Fitting a minibinder to tRNA-specific adenosine deaminase 2

This site on tRNA-specific adenosine deaminase 2, from Pancrustacea, mixes oily side chains with charged and polar groups. A binder has to cover the first without stranding the others, which give up water when buried.

Target sequence, possibly one domain of the protein: MEKKEEFMEAAFEQAREALAAGEVPVGCVFVYRDKVIARGRNSVNETHNATRHAEMNCVDGTLVWCRERGEDHCAVFRNVSVYVTVEPCGMCADALGQLGVSDLVFGCSNDRFGGCGSVVDVPKLYGHQYAIEKGVRAGDAVHLLKEFYKGENPNAPTDKAKRKT

Starting binder, a 74-residue minibinder: MEELYEYLDFLIEEVGESKQRELLEEFKAYAKENKGNKRLIKRFLKIVKAVYKKHPDDFPENAEEIYEEIEKLL

Folding the sequences together gives this model.
């Protein structure tokens, strides 16, 4: 059984939960010693906090996981593999680098705020060394994003508050 | 720190409903969450400046001056 396929599917489960919650459908899991130790989805709208991306929620979950087990979070993060459905934004790409994560696997590019090459190359900007594998199930990730922006776009360019006749 | 938020509020208003608004709102939220940690705030500022250099037309013409003033606060 391919463990990497299971981890990426777990990230997509989180992305589908984000879509159902009216959030940009990004999902993430952190993997340590072949186990998912944290799951997170985008929660920017529900928290009213623009920093609540899937990756950052996984960072928080990993800190809790470490605290509950008496593990040294610095050592744990250095052996974490990150699976996320969409390319991390610049903030998240830098946070992962500062924590020293081992590697990053992501699905589709993020042409709005992608921090791993699409808009800015944060690993290059700051010299972060984590390995990157991109394009894993990119079509599935694009599909979720398209569903979100088609059906739930409150910032549509036309005036939707009152469509006058 | 109030000056920092004032500069960011100006930029957010000037970029309107553009996709750069989300970046600047994220920066403001990050600065609030990391109040007192100027090193972390400077790291995000460097990312914002790198985005500006790649997409200058998405920002007001005085954006570079504003980023310089923000940097003086940090």
């Amino acid at each position: 059984m391919e463990k990497k396929e299971e981890f990426m599917e777990a990230a997509f489960e989180q992305a589908r939960e984000a879509l159902a919650a009216g959030e940009v459908p990004v999902g993430c899991v952190f993997v340590y010693r072949d186990k998912v130790i944290a799951r997170g989805r985008n929660s920017v709208n529900e928290t009213h906090n623009a920093t609540r991306h899937a990756e950052m929620n996984c960072v928080d979950g990993t800190l809790v996981w470490c605290r509950e087990r008496g593990e040294d979070h610095c050592a744990v993060f250095r052996n974490v593999s990150v699976y996320v459905t969409v390319e991390p934004c610049g903030m998240c790409a830098d946070a992962l680098g500062q924590l020293g994560v081992s590697d990053l696997v992501f699905g589709c590019s993020n042409d709005r705020f992608g921090g791993c090459g699409s808009v800015v190359d944060v690993p290059k900007l700051y010299g972060h060394q984590y390995a990157i594998e991109k394009g894993v199930r990119a079509g599935d990730a694009v599909h979720l994003l398209k569903e979100f922006y088609k059906g739930e776009n409150p910032n549509a360019p036309t005036d939707k508050a009152k469509r006058k006749t | 720190m109030e000056e920092l938020y004032e500069y960011l509020d100006f930029l957010i208003e000037e970029v309107g409903e553009s996709k750069q608004r989300e970046l600047l709102e994220e920066f403001k939220a990050y600065a609030k969450e990391n109040k007192g940690n100027k090193r972390l705030i400077k790291r995000f500022l460097k990312i914002v400046k790198a985005v500006y250099k790649k997409h200058p037309d998405d920002f007001p013409e005085n954006a570079e001056e504003i980023y310089e003033e923000i940097e003086k606060l940090l």

All structures here are computer models, and the binding outcomes are predicted from them rather than measured. The binder meets the target with its second and third helices. Each trial makes one or more swaps in the working design, the best binder so far, and is compared with it.

Q: Any binding benefit from E25L/R39Y/R43A?

A: None. It is a large predicted liability, leaving no reliable bound structure. Binder E25, on helix 2, only grazes target A50, and R39, on helix 3, has no lasting contact. Nearby R43, however, forms a salt bridge with target D94, rests against Q98 and Y126, and hydrogen-bonds to the Y126 backbone. Losing it is the likeliest cause, though this trial cannot separate the swaps.

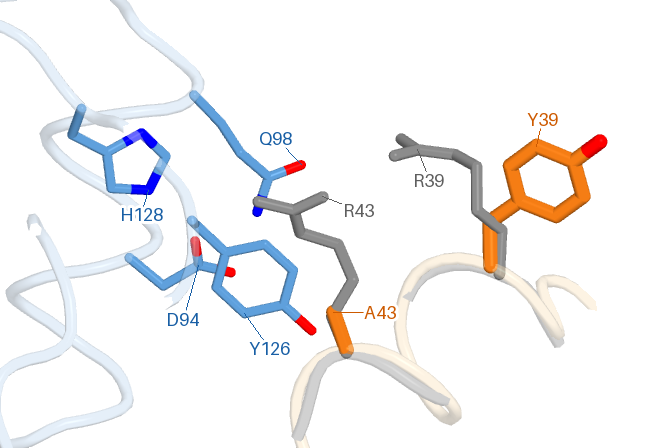
R43A and R39Y are laid onto the earlier pose, with old side chains gray, new ones orange, and target D94, Q98, Y126 and H128 blue. Dashes in these pictures mark polar contacts in a single prediction; the text follows the consensus of the predictions, so the two can differ.

Q: What consequence does R43L have for binding?

A: Predicted binding becomes far weaker, with no dependable pose. Leucine keeps some bulk but can neither pair with target D94 nor donate a side-chain hydrogen bond, suggesting that this spot needs arginine's charged tip.

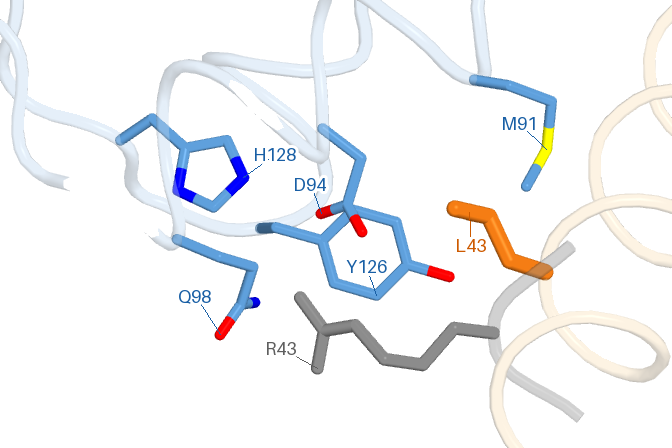
R43L is shown with target D94, Q98 and Y126.

Q: Does binding get worse or better with K42E?

A: Most likely neither, by prediction. Either side chain at this helix 3 position just brushes target Y126, so its charge seems unimportant. Binder A50 gains contact with target L125, to no evident advantage. The starting binder remains the working design.

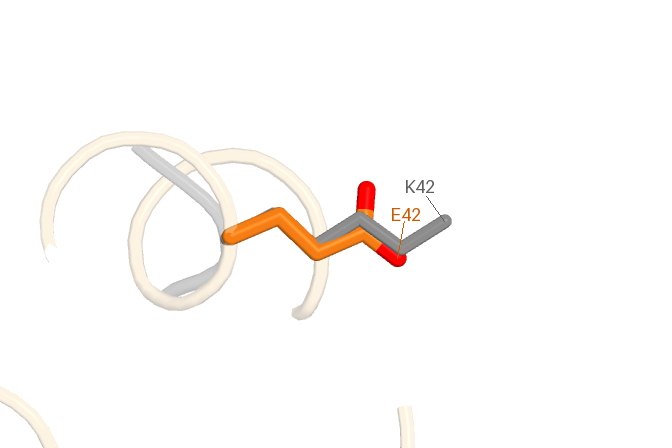
K42E is shown with no target residue near enough to draw.

Q: Is E25R/F44G/I47A likely to make the binder stickier?

A: No, it is predicted to be far less sticky, and its placement becomes uncertain. Binder E25 is peripheral, but on helix 3, F44 covers target M91 and I47 sits against G90 and V122. Trimming both probably hollows out the hydrophobic contact, and glycine may loosen the helix. Their separate costs are unknown.

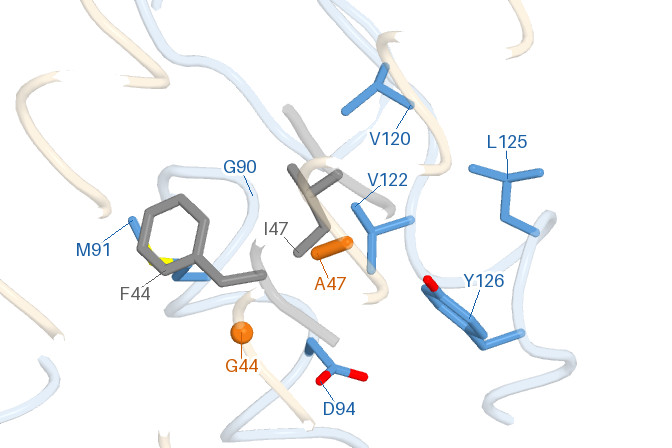
I47A and F44G are shown with target G90, M91 and V122.

Q: Does R39E leave the target bound more firmly?

A: No, about as firmly in the model. Neither residue engages the target steadily, which may be why reversing the charge is tolerated. The swap is not kept.

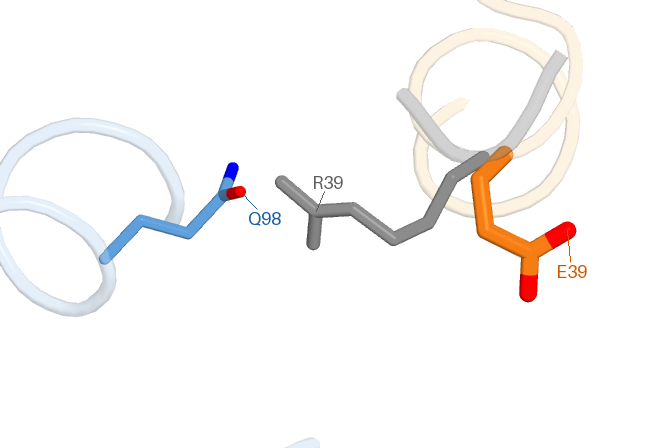
R39E is shown with target Q98.

Q: How does R39K affect recognition of the target?

A: Predicted recognition looks essentially the same. Lysine keeps the positive charge and likewise finds no lasting partner, so the working design retains R39.

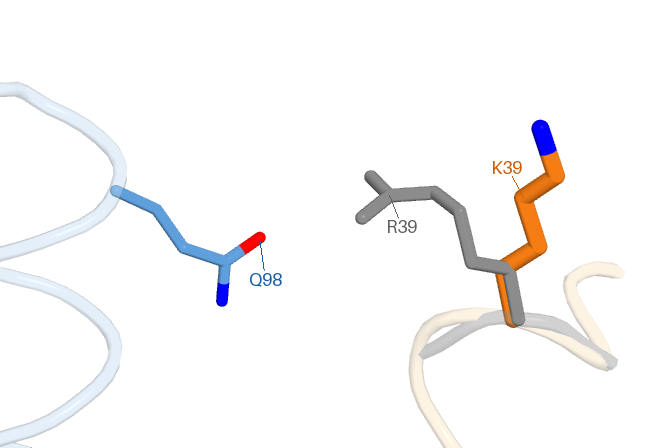
R39K is shown with target Q98.

Q: Any binding benefit from E22Q/R43W/F44L?

A: None. The predicted loss is large, and no trustworthy complex emerges. Binder E22, on helix 2, pairs with target R112 and touches F113. Neutral glutamine cannot make that salt bridge, tryptophan cannot replace R43's bridge to target D94, and leucine offers target M91 less surface than F44. Any of these could contribute.

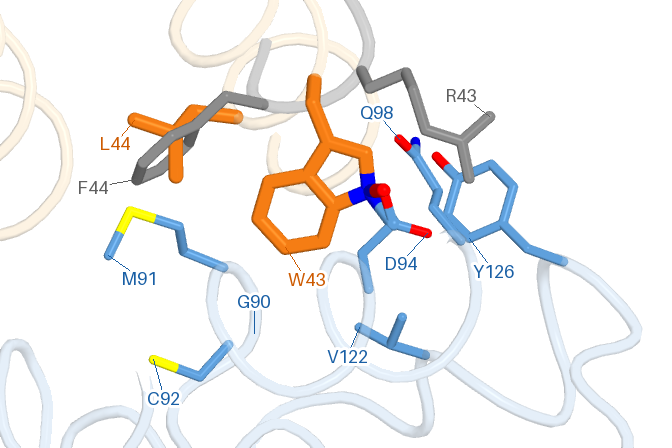
R43W and F44L are shown with target M91, D94 and Y126.

Q: What consequence does E22D/L40F/I47S have?

A: Predicted binding becomes much weaker, with no settled pose. Aspartate keeps binder E22's charge but may fall short of target R112. Phenylalanine adds bulk on helix 3 where L40 only skims target Q98, and serine puts a small polar group where I47 meets target G90 and V122. The blame cannot be divided.

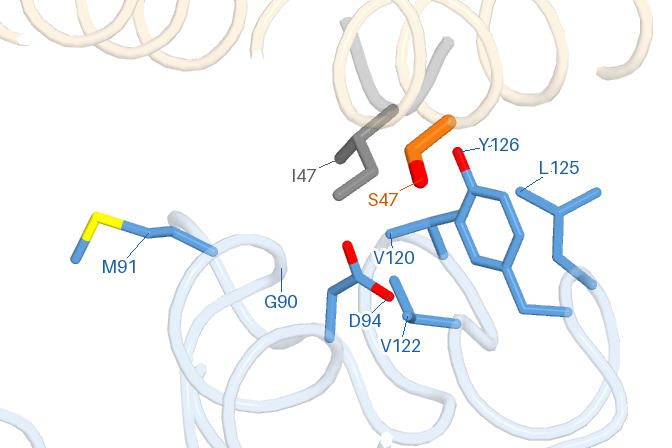
I47S is shown with target G90, V120 and V122.

Q: Does binding get worse or better with E17I/L40I/I47A?

A: Far worse, by prediction, and the binder cannot be placed reliably. Binder E17 lies in a loop without steady target contact, and L40 is marginal. That makes I47's lost hydrophobic bulk the main suspect, although it is never changed alone.

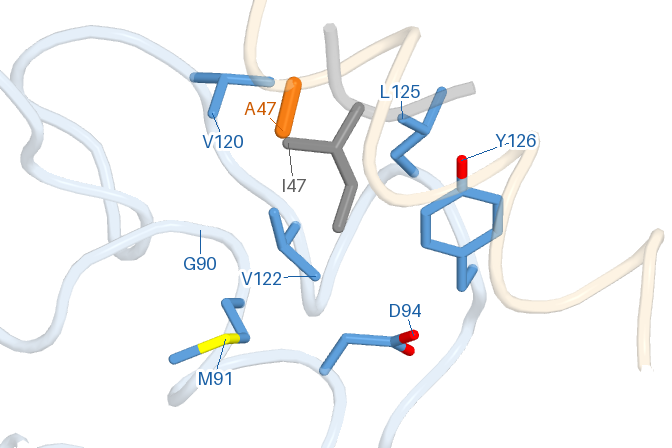
I47A is shown with target G90, V120 and V122.

Q: Is E26Q likely to make the binder stickier?

A: Yes, it is predicted to be stickier. On helix 2, glutamine keeps glutamate's contacts with target A50 and M91 and adds a hydrogen bond to the A50 backbone. Its amide can donate to a carbonyl, as a carboxylate cannot, and probably costs less to bury. Binder E33 also settles against target T51. E26Q joins the working design.

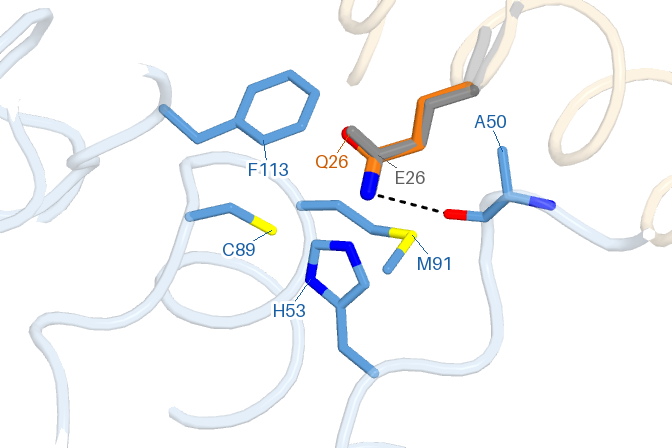
E26Q is shown with target A50, H53 and M91.

Q: Does V51Y leave the target bound more firmly?

A: Yes, more firmly in the model. Binder V51, on helix 3, touches target V119 and V120. Tyrosine keeps those contacts, reaches F113, and hydrogen-bonds to the backbone of G90 and F113. A ring tipped with a hydroxyl seems to suit an oily recess with polar backbone at its end. Binder K19 also meets target F113, and binder I47 gains target D94 and Y126. V51Y is carried forward.

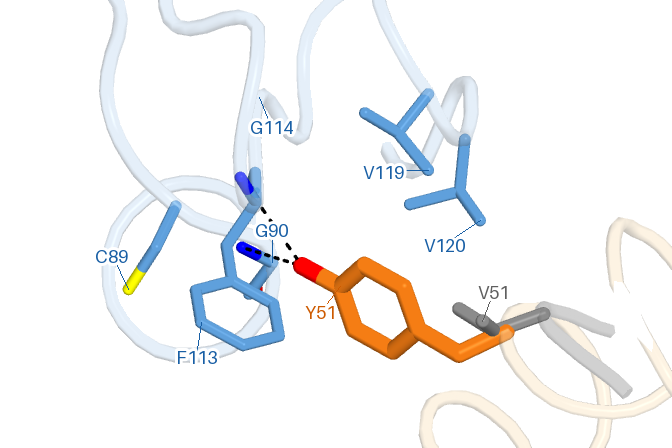
V51Y is shown with target G90, F113, V119 and V120.

Q: How does R43K affect recognition of the target?

A: Predicted recognition suffers. Lysine keeps the salt bridge to target D94 and the same contacts with Q98 and Y126, so these do not explain the drop. Perhaps arginine's broad, flat guanidinium group holds them with better geometry. R43 stays.

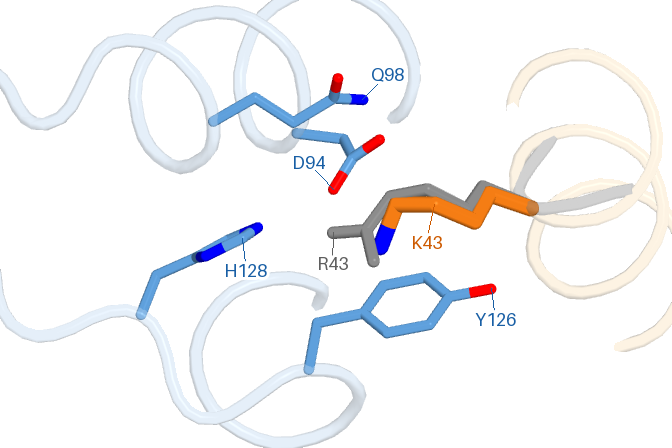
R43K is shown with target D94, Q98 and Y126.

Q: Any binding benefit from F10Y/V15A/A50E?

A: Yes, a predicted benefit. Binder positions 10 and 15, on helix 1, have no steady target contact before or after, and position 50, on helix 3, touches target V120 either way. The new contacts come from binder K19, which now lies against target R112 and hydrogen-bonds to its backbone. A subtle shift of the helices might be responsible, but no single swap can be credited. All three enter the working design.

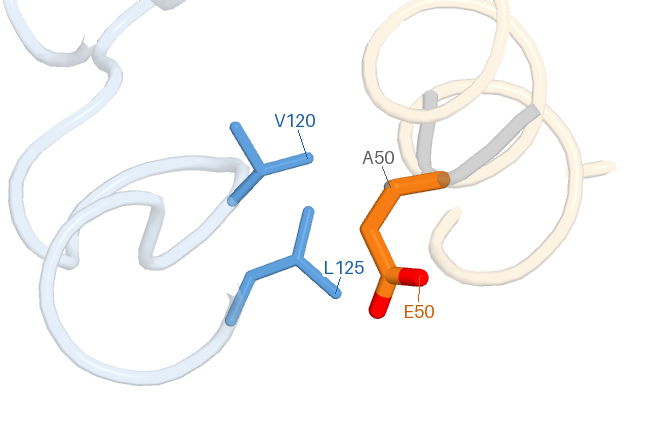
A50E is shown with target V120 and L125.

Q: What consequence does E25K have?

A: Essentially none for predicted binding. Lysine, like glutamate, only grazes target A50, and an edge position plausibly accepts either charge. E25 stays.

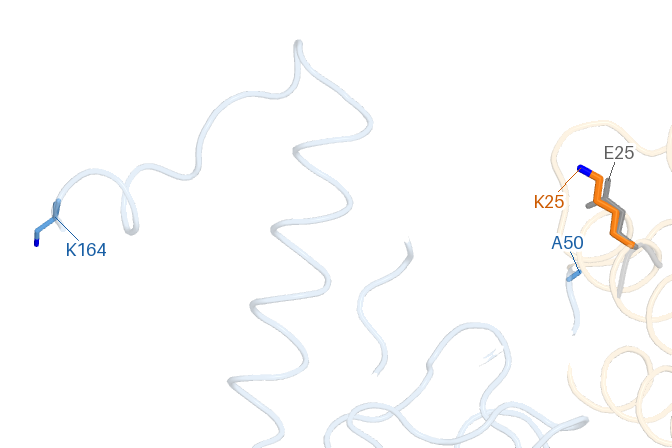
E25K is shown with target A50 and K164.

Q: Does binding get worse or better with E50M?

A: Most likely neither, by prediction. Binder E50 rests against target V120, while methionine makes only glancing contact with V120 and L125. Extra hydrophobicity apparently earns little without a close fit, and E50 is retained.

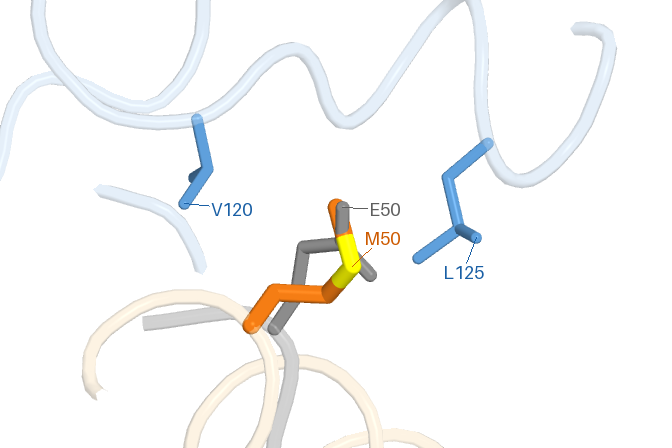
E50M is shown with target V120 and L125.

Q: Is K46I likely to make the binder stickier?

A: No, predicted stickiness is about unchanged. Binder K46, on helix 3, lies along target L125 and Y126, which the shorter isoleucine scarcely reaches. That contact appears dispensable, but the swap brings no gain and is dropped.

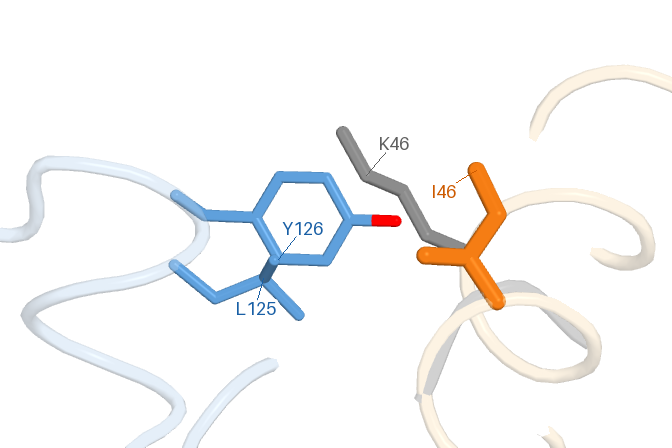
K46I is shown with target L125 and Y126.

Q: Does R43E leave the target bound more firmly?

A: No, far less firmly by prediction, with no credible bound arrangement. Glutamate gives up the salt bridge and would face target D94 with a like charge. This fits the other swaps here, among which only positively charged lysine preserves the pose.

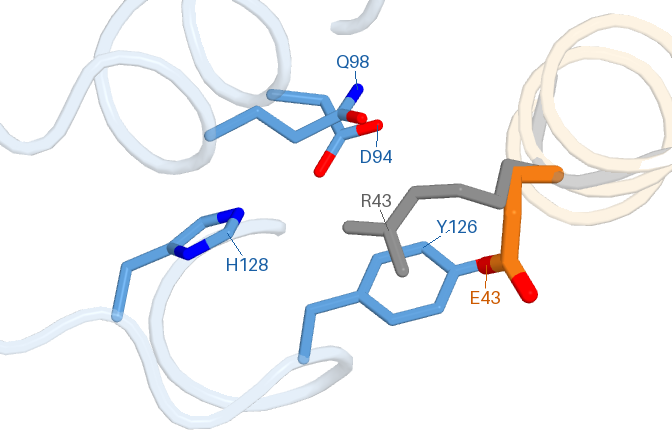
R43E is laid onto the earlier pose with target D94, Q98 and Y126.

The best design carries F10Y/V15A/E26Q/A50E/V51Y. It is predicted to bind far better than the starting binder, and its interface is modelled with confidence.

Final binder: MEELYEYLDYLIEEAGESKQRELLEQFKAYAKENKGNKRLIKRFLKIVKEYYKKHPDDFPENAEEIYEEIEKLL

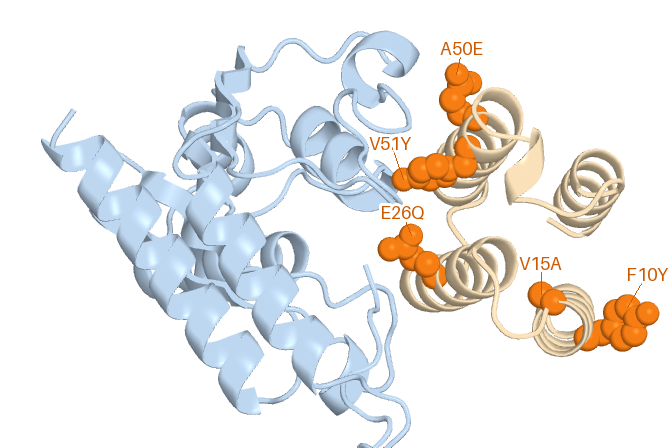
The final complex shows the target in pale blue, the binder in pale orange, and side chains that differ from the start as orange spheres.

The predictions favor arginine at binder position 43, facing target D94 and Y126. They also reward side chains that combine close contact with hydrogen bonds to target backbone: glutamine at 26 for A50, and tyrosine at 51 for G90 and F113. Bulky hydrophobic F44 and I47 look worth keeping over target M91, G90 and V122, as does acidic E22 opposite target R112, though that evidence comes from combined swaps.

In the model, binder K19 and L23 also cover target F113, binder Y30 covers target M91, and binder E33 holds target N49, T51 and R52, but none is tested directly. Binder positions 25, 39, 42, 46 and 50 tolerate change, with no predicted gain from the single swaps tried. What the predictions discourage is replacing R43, even with lysine, and probably shrinking the hydrophobic side chains beside it.